Substitutions in a nanobody against a Microvirga peptidoglycan-binding domain

A glycine just past the end of a helix marked the middle of the site, offering its backbone with no side chain in the way. It belonged to the target, a peptidoglycan-binding domain-containing protein from Microvirga, of which this sequence may be a single domain.

Target sequence: MRPQPSRATSQASPPVEAPEPPAVESLPLTKEDISNAQEALTRLGYGVLKADGVLGLGTRRAIEAFQQRRGLPVTGRLGADTLRAIRDNRASAQP

Starting nanobody (VHH): QVQLVESGGGLVQAGGSLRLSCAASGFTGRIVNGAWYRQAPGKEREWVAAIAIIVPSIRYADSVKGRFTISRDNAKNTVYLQMNSLKPEDTAVYYCNVNIRTVSGRVNSYWGQGTQVTVSA

Predicted starting complex, target first:
């Protein structure tokens, strides 16, 4: 039974711990990641979204608006930079 | 200290109307999201309506669509719920929830104490 640490626990037959902490940018989104983002975007005022884990039109518009107001590239996608910014719990880049 | 004061509840006959108010004070910043929830005796709290302000959007629970209207007054930091065509099934304690952005941009969530709405047959 092996924990899922960001680093191997000790012994490391390190090599057995092939997975490093992932480069967040390279991992695919889970339905839960999308649902959490929908809840956060709603809380931040970017729409009243269903947290259903589906990247529908309303969710895409909310992401675009969030990106625009945070000064991110406006892609409509939940890339790593966008997810990080959403988790930062801010409604706007401006005070 | 942020305070939310709900008002406008009371006893009303079926078919009647009430307007709930949720006035927020004690903060610097702005409201970015407002919502109303309700909890009937013996039931879980359920969402009723929400209004998003940064990107304007309004949504209602199916059970109240067409009868309830959520709105806001930014100058008064107040969120409203206009309730028309009330039914006994609408009897519940109604709670206001607001999300407030501080000057740093951080958003915090706050709940009111609740106001009773009773609809008699």
């Amino acid at each position: 039974m092996r924990p899922q640490p960001s680093r191997a626990t000790s012994q490391a037959s390190p090599p057995v711990e092939a997975p490093e902490p992932p480069a967040v940018e390279s991992l695919p989104l889970t339905k839960e990641d999308i649902s959490n983002a929908q809840e956060a975007l709603t809380r931040l005022g970017y729409g009243v979204l269903k947290a259903d884990g589906v990247l529908g039109l309303g969710t895409r518009r909310a992401i675009e608006a969030f990106q625009q107001r945070r000064g991110l590239p406006v892609t409509g996608r939940l890339g790593a930079d966008t997810l990080r910014a959403i988790r930062d719990n801010r409604a706007s880049a401006q005070p | 200290q942020v305070q939310l004061v709900e008002s406008g509840g009371g006893l009303v006959q079926a078919g009647g109307s009430l307007r709930l108010s949720c006035a927020a004070s004690g903060f610097t910043g702005r409201i970015v999201n407002g919502a109303w929830y309700r909890q009937a005796p013996g039931k879980e709290r359920e969402w009723v309506a929400a209004i998003a302000i940064i990107v304007p959007s309004i949504r209602y629970a199916d059970s109240v669509k067409g009868r309830f209207t959520i709105s806001r007054d930014n100058a008064k930091n107040t969120v409203y719920l206009q309730m028309n065509s009330l039914k006994p099934e609408d009897t519940a304690v109604y709670y206001c929830n607001v999300n407030i952005r501080t000057v740093s941009g951080r958003v915090n969530s706050y709940w009111g104490q609740g106001t009773q709405v009773t609809v008699s047959a």

Residues were numbered sequentially along each chain, without an antibody numbering scheme. In the starting complex, the binder's CDR2 lay along the target loop from that glycine, G45, to K50. CDR1 met target T42 and L44, while CDR3 reached target R43, L44 and N89 to A91. All structures and effects on binding were computed with a model, and none was measured. Each candidate was built from and compared with the best design so far, called the reference.

1. Per the model, binding after V55I, N99M and R106D fell steeply, and the starting design remained the reference. Binder V55 in CDR2 had made a backbone hydrogen bond with target G45 and rested against Y46. In CDR3, N99 had hydrogen-bonded to the backbone of target R43, and R106 had only grazed target D88 to R90. Methionine could not replace asparagine's side-chain hydrogen bonding, which was one possible cause. However, the candidate could not be placed reliably, and the three effects could not be separated.

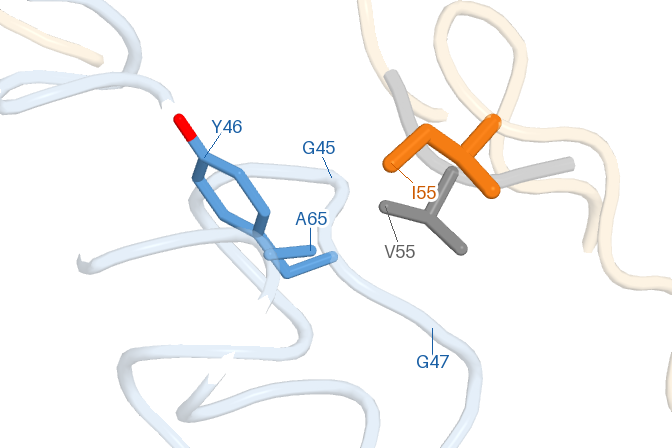
V55I laid onto the earlier pose near target G45, Y46 and G47, with the old side chain in gray, the new one in orange and target residues in blue. Throughout, dashed lines are the polar contacts of just the one model drawn; a bond that most other predictions lack is treated as absent in the text.

2. The computed effect of V107S on binding was strongly unfavorable. Binder V107 in CDR3 had leaned on target L44 and A91 while its backbone hydrogen-bonded to N89. No dependable pose emerged with serine. Since serine could in principle make the same backbone bonds, the loss suggested that valine's nonpolar side chain helped seat the loop.

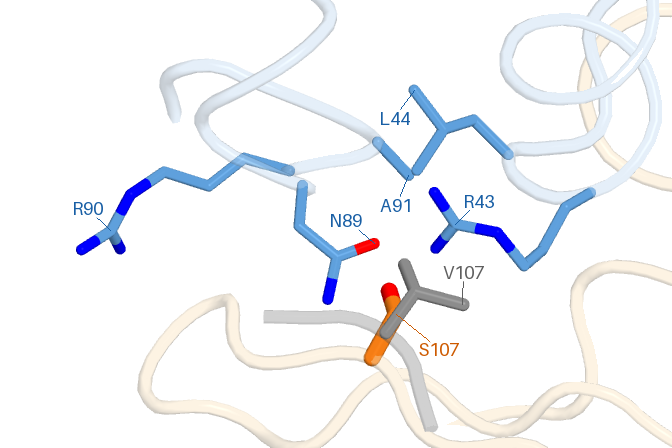
V107S laid onto the earlier pose, with target L44, N89 and A91.

3. V107H, at the same CDR3 position, was predicted to disfavor binding, and valine stayed. The model again left the pose uncertain, so no new contacts could be read. A larger, polar ring was probably a poor match for the nonpolar spot by target L44 and A91.

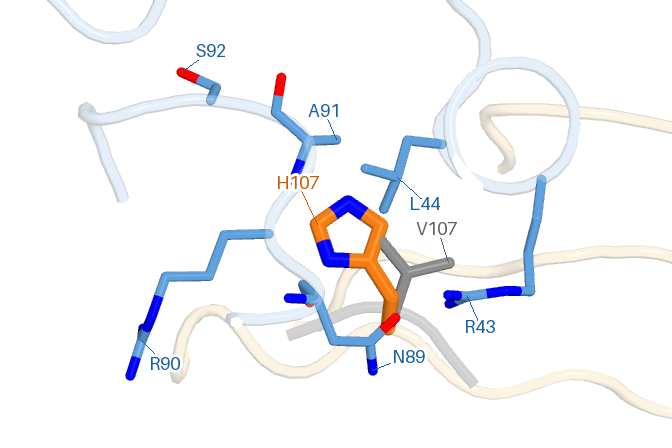
V107H laid onto the earlier pose, beside target L44, N89 and A91.

4. N33I, placed in the reference, appeared favorable to predicted binding and was carried forward. Binder N33 in CDR1 had hydrogen-bonded to the backbone of target T42, whereas isoleucine made nonpolar contact with that residue. Nearby, binder V32 gained contact with target G45. There were apparent costs: binder I54, N99 and V107 lost packing against target R69, R43 and A91, respectively, and binder R101 came close to the like-charged R69. The net gain suggested that covering T42 was worth more than an exposed hydrogen bond, for which water could compete.

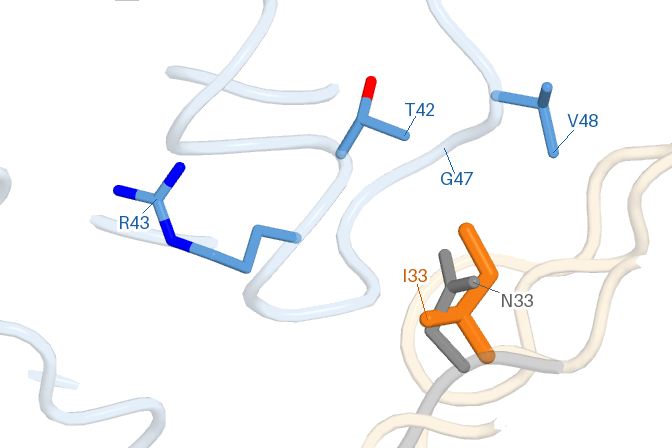
N33I with target T42, R43, G47 and V48.

5. A50K, N99S and G105S together likely disfavored complex formation by a wide margin, and none was kept. Binder A50 in CDR2 had touched target V48, N99 had bonded to the backbone of target R43, and G105 in CDR3 had shared a backbone hydrogen bond with target A91. The candidate had no trustworthy pose. A long, charged lysine beside V48, a serine too short to reach R43, and the loss of glycine's flexibility were all plausible causes, but none was isolated.

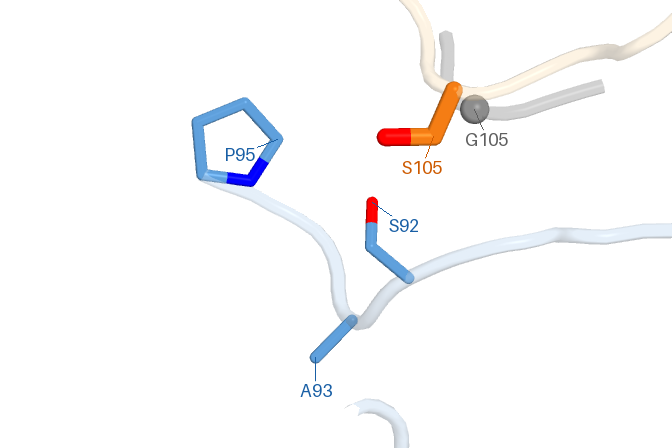
G105S laid onto the earlier pose, near target S92, A93 and P95.

6. Modelled binding after V32P, A50G and V107F dropped sharply, leaving the reference unchanged. Binder P32 only brushed target L44 and G45, where valine had sat firmly, and G50 nearly lost touch with target V48. F107 still met target L44 and kept one hydrogen bond to N89, but lost the backbone-to-backbone one. Binder I33, I54 and S57 picked up contacts, and R101 moved clear of target R69. These gains apparently could not offset loosening in all three CDRs.

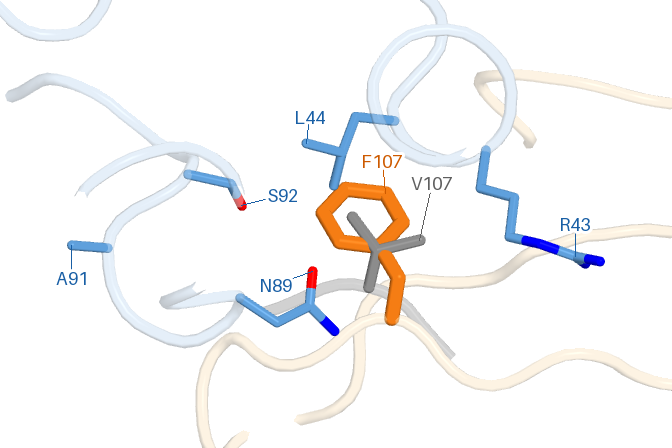
V107F with target L44, N89 and A91.

7. For R59Y, the calculated effect on binding was markedly unfavorable. Binder R59, at the end of CDR2, had lain against target V48 and hydrogen-bonded to its backbone. The tyrosine candidate could not be positioned with any certainty. Arginine's flexible chain and donor-rich tip probably served that backbone in a way a rigid ring could not, and R59 was retained.

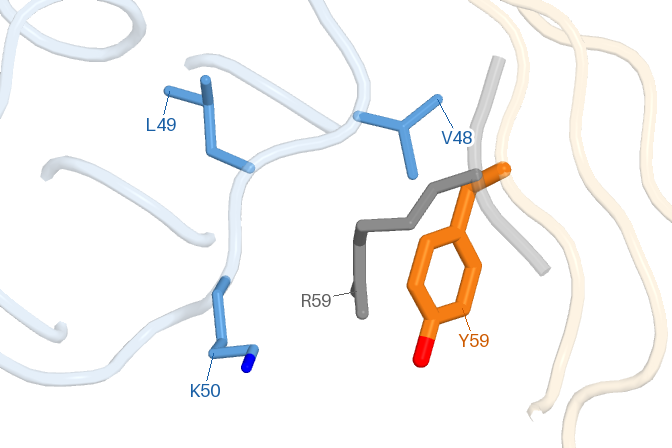
R59Y beside target V48, L49 and K50.

8. S57L within CDR2 was predicted to disfavor binding heavily and was dropped. Binder S57 had sat against target G47 and hydrogen-bonded to the backbone of V48. With leucine, the model found no convincing arrangement. Leucine lacked a hydroxyl and added bulk where the two chains ran close, and either difference could have mattered.

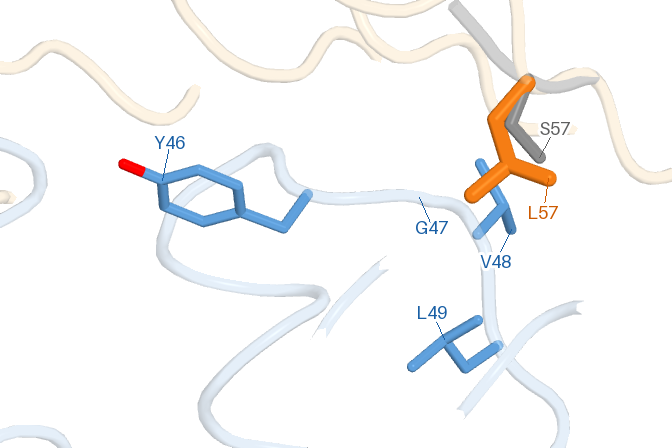
S57L laid onto the earlier pose, along target Y46 to L49.

9. In the model, I54P seemed highly unfavorable to binding, so isoleucine stayed. Binder I54 in CDR2 had covered target G45 and Y46 and formed a backbone hydrogen bond with G45. The new pose was unresolved. Proline has no amide hydrogen and restricts the backbone, so it may have disrupted this pairing as well as shrinking the nonpolar contact.

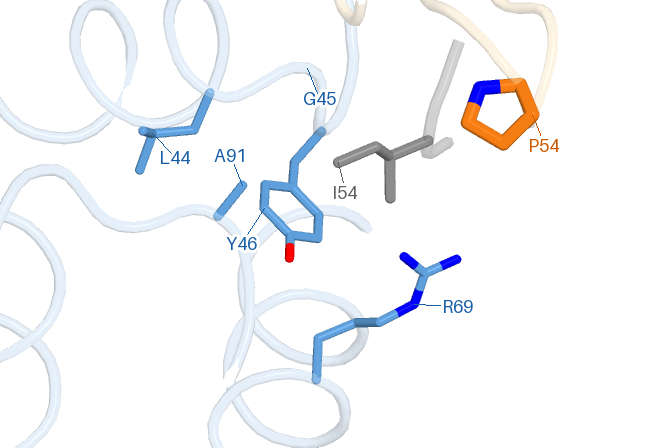
I54P laid onto the earlier pose, with target G45, Y46 and R69.

10. A50L likely hindered complex formation severely and was not adopted. The methyl group of binder A50 had met target V48, and the leucine candidate gave no reliable pose. Leucine suited a valine chemically, so crowding was the more probable problem. The earlier lysine and glycine candidates were consistent with a space sized for alanine, although both had carried other substitutions.

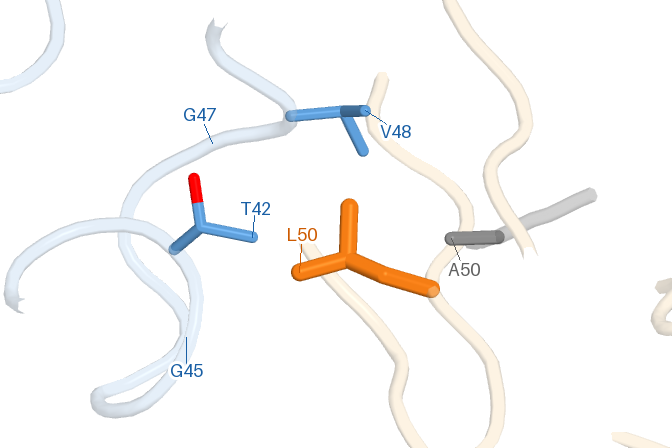
A50L with target G45, G47 and V48.

11. Per the model, binding after V32Q moved far downward, and the reference stood. Binder V32 in CDR1 had nestled against target L44 and G45. Glutamine instead hydrogen-bonded to the backbone of L44, and the nanobody shifted. In CDR3, R101 and G105 both lost their contacts with target A91, though R106 also moved away from the like-charged R90. One new polar bond seemed poor compensation for a nonpolar contact that helped set the whole pose.

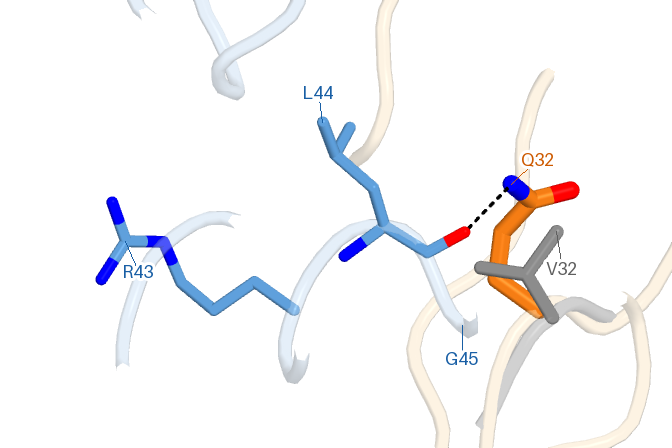
V32Q beside target R43, L44 and G45.

12. The computed effect of R101E on binding was strongly favorable, and this candidate became the reference. Binder R101 in CDR3 had touched target A91 while holding its positive charge near R69. Glutamate kept the A91 contact, formed a salt bridge with R69 and added a hydrogen bond to target S92. Binder I54 and V107 also regained their contacts with target R69 and A91, respectively. Turning repulsion into attraction was the most natural explanation for the size of the gain.

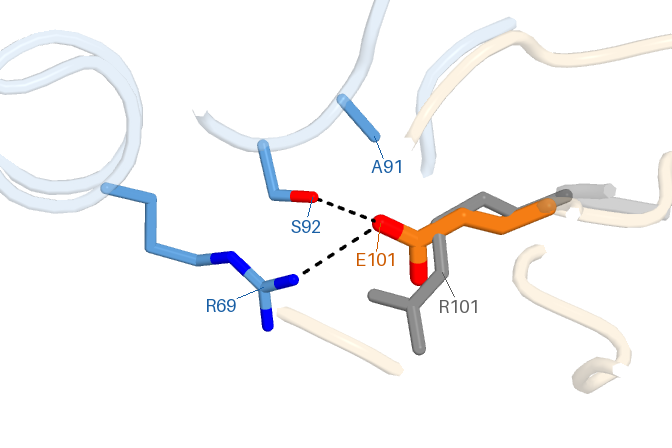
R101E with target R69, A91 and S92.

13. V103L within CDR3 had a neutral influence on predicted binding and was not kept at this point. Both side chains made only glancing contact with target P95, which probably left little for an extra carbon to do. Binder R106 gained a hydrogen bond to the backbone of target D88, without evident benefit.

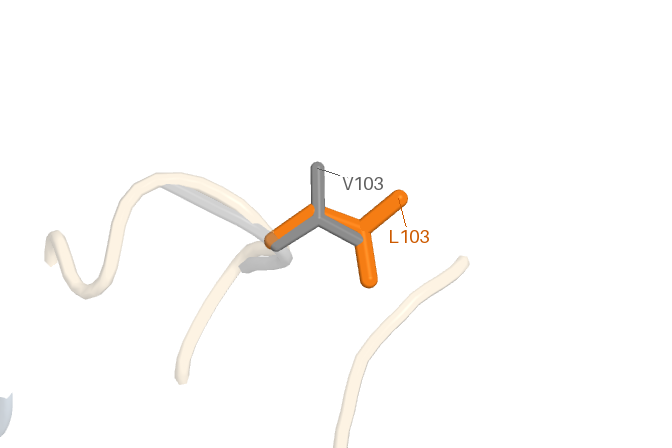
V103L, with no target residue close enough to be drawn.

14. I33L, V103L and R106I together appeared favorable to modelled binding, and all three entered the reference. Binder L33 lay against target T42 as isoleucine had, and L103 stayed at the fringe by target P95. Binder R106 had been near the like-charged target R90, whereas I106 rested against it. Relief of that repulsion, with nonpolar contact along the arginine, was a plausible source of the gain. V103L alone had been neutral, but the contributions of I33L and R106I could not be told apart.

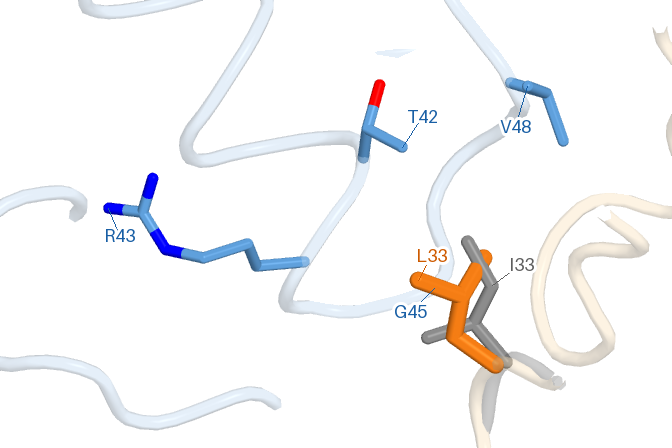
I33L with target T42, R43, G45 and V48.

15. L103F likely left complex formation unaffected, and leucine was retained. Even the aromatic ring only skimmed target P95, and binder V32 lost its contact with target G45 at no clear cost. Position 103 seemed too peripheral to distinguish among these nonpolar side chains.

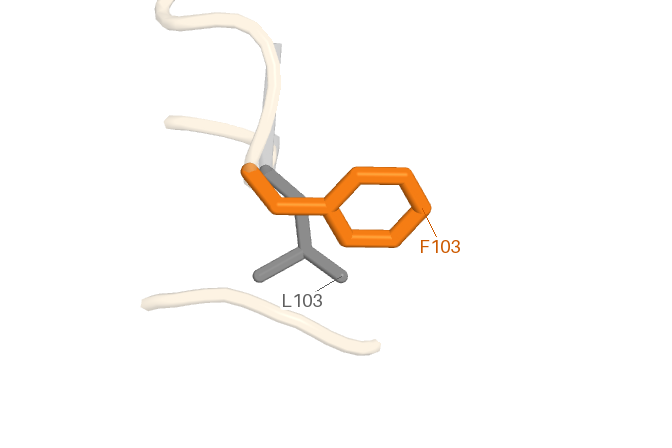
L103F, with no target residue near enough to appear.

16. Predicted binding after A52K, L103F and S104D declined greatly, and the candidate was set aside. Binder A52 in CDR2 had fitted against target G45 and G47, while L103 and S104 had made only faint contact with the target's C-terminal stretch. No credible pose was obtained. L103F alone had been neutral, and a lysine forced against two glycines looked the likelier cause, although S104D could not be excluded.

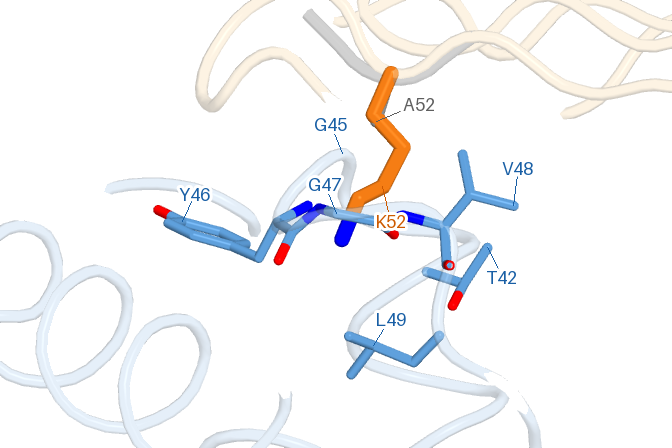
A52K laid onto the earlier pose, near target G45, Y46 and G47.

17. For V107L, the calculated effect on binding was unfavorable, so valine remained. Binder L107 kept contact with target L44 and reached R43, but both hydrogen bonds to N89 disappeared. Binder V32, E101 and I106 also lost their links to target G45, S92 and R90, respectively. With the serine, histidine and phenylalanine candidates, this suggested that nonpolar character alone was insufficient: valine's compact, β-branched shape probably kept the backbone aligned with N89.

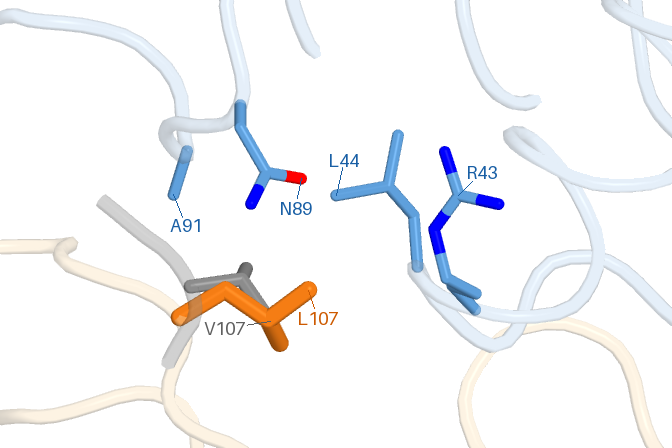
V107L with target R43, L44, N89 and A91.

18. R30K within CDR1 was predicted to have a neutral influence on binding, and arginine stayed. Either side chain put a positive charge near target R69, so the substitution presumably left the electrostatics much as they were. Removing that charge was not tested.

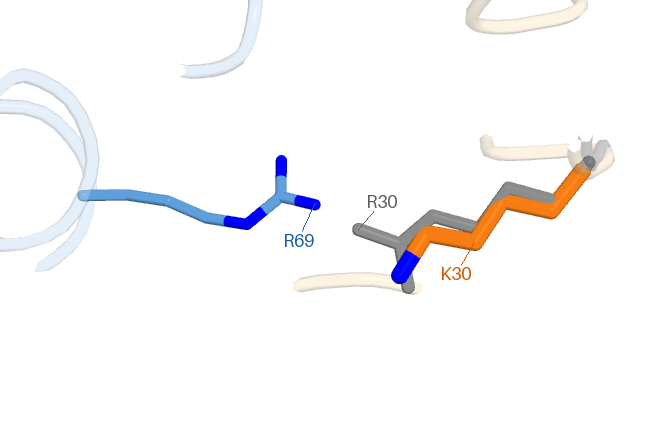
R30K beside target R69.

The best design overall was candidate 14, which differed from the start by N33L, R101E, V103L and R106I. Its predicted binding was far better than the start's, and its interface was modelled with confidence.

Final sequence: QVQLVESGGGLVQAGGSLRLSCAASGFTGRIVLGAWYRQAPGKEREWVAAIAIIVPSIRYADSVKGRFTISRDNAKNTVYLQMNSLKPEDTAVYYCNVNIETLSGIVNSYWGQGTQVTVSA

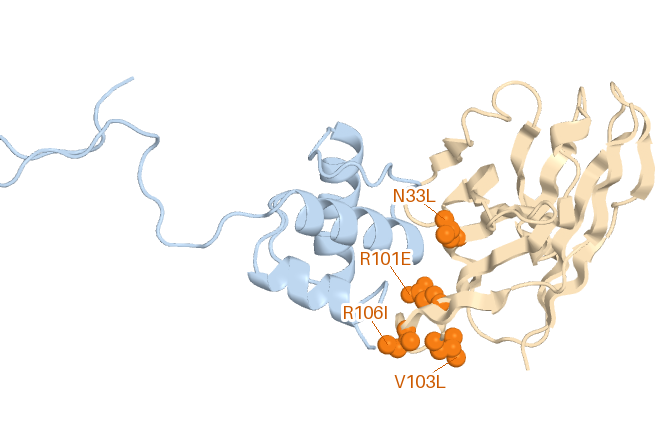
The final complex, with the target in pale blue, the binder in pale orange and the side chains that differ from the start as orange spheres.

Taken together, the predictions favored a close fit along the target's G45 to V48 backbone. On the binder, that meant alanines at 50 and 52, I54 and V55 pairing with target G45, and hydrogen-bonding S57 and R59 reaching the backbone of V48. They also favored nonpolar side chains at the helix end: valine at 32 and 107 against target L44, and leucine or isoleucine at 33 against T42. Binder N99 and G105 retained bonds to the target backbone, though neither was tested alone.

Near the target's arginines, the predictions favored glutamate at binder 101, facing R69, and less certainly isoleucine at 106, beside R90. Position 103 tolerated each nonpolar residue tried. The changes to avoid, by these predictions, were added bulk against the glycine-containing loop, proline at 54, polar replacements at 32 or 107, a side chain larger than valine at 107, and a positive charge at 101.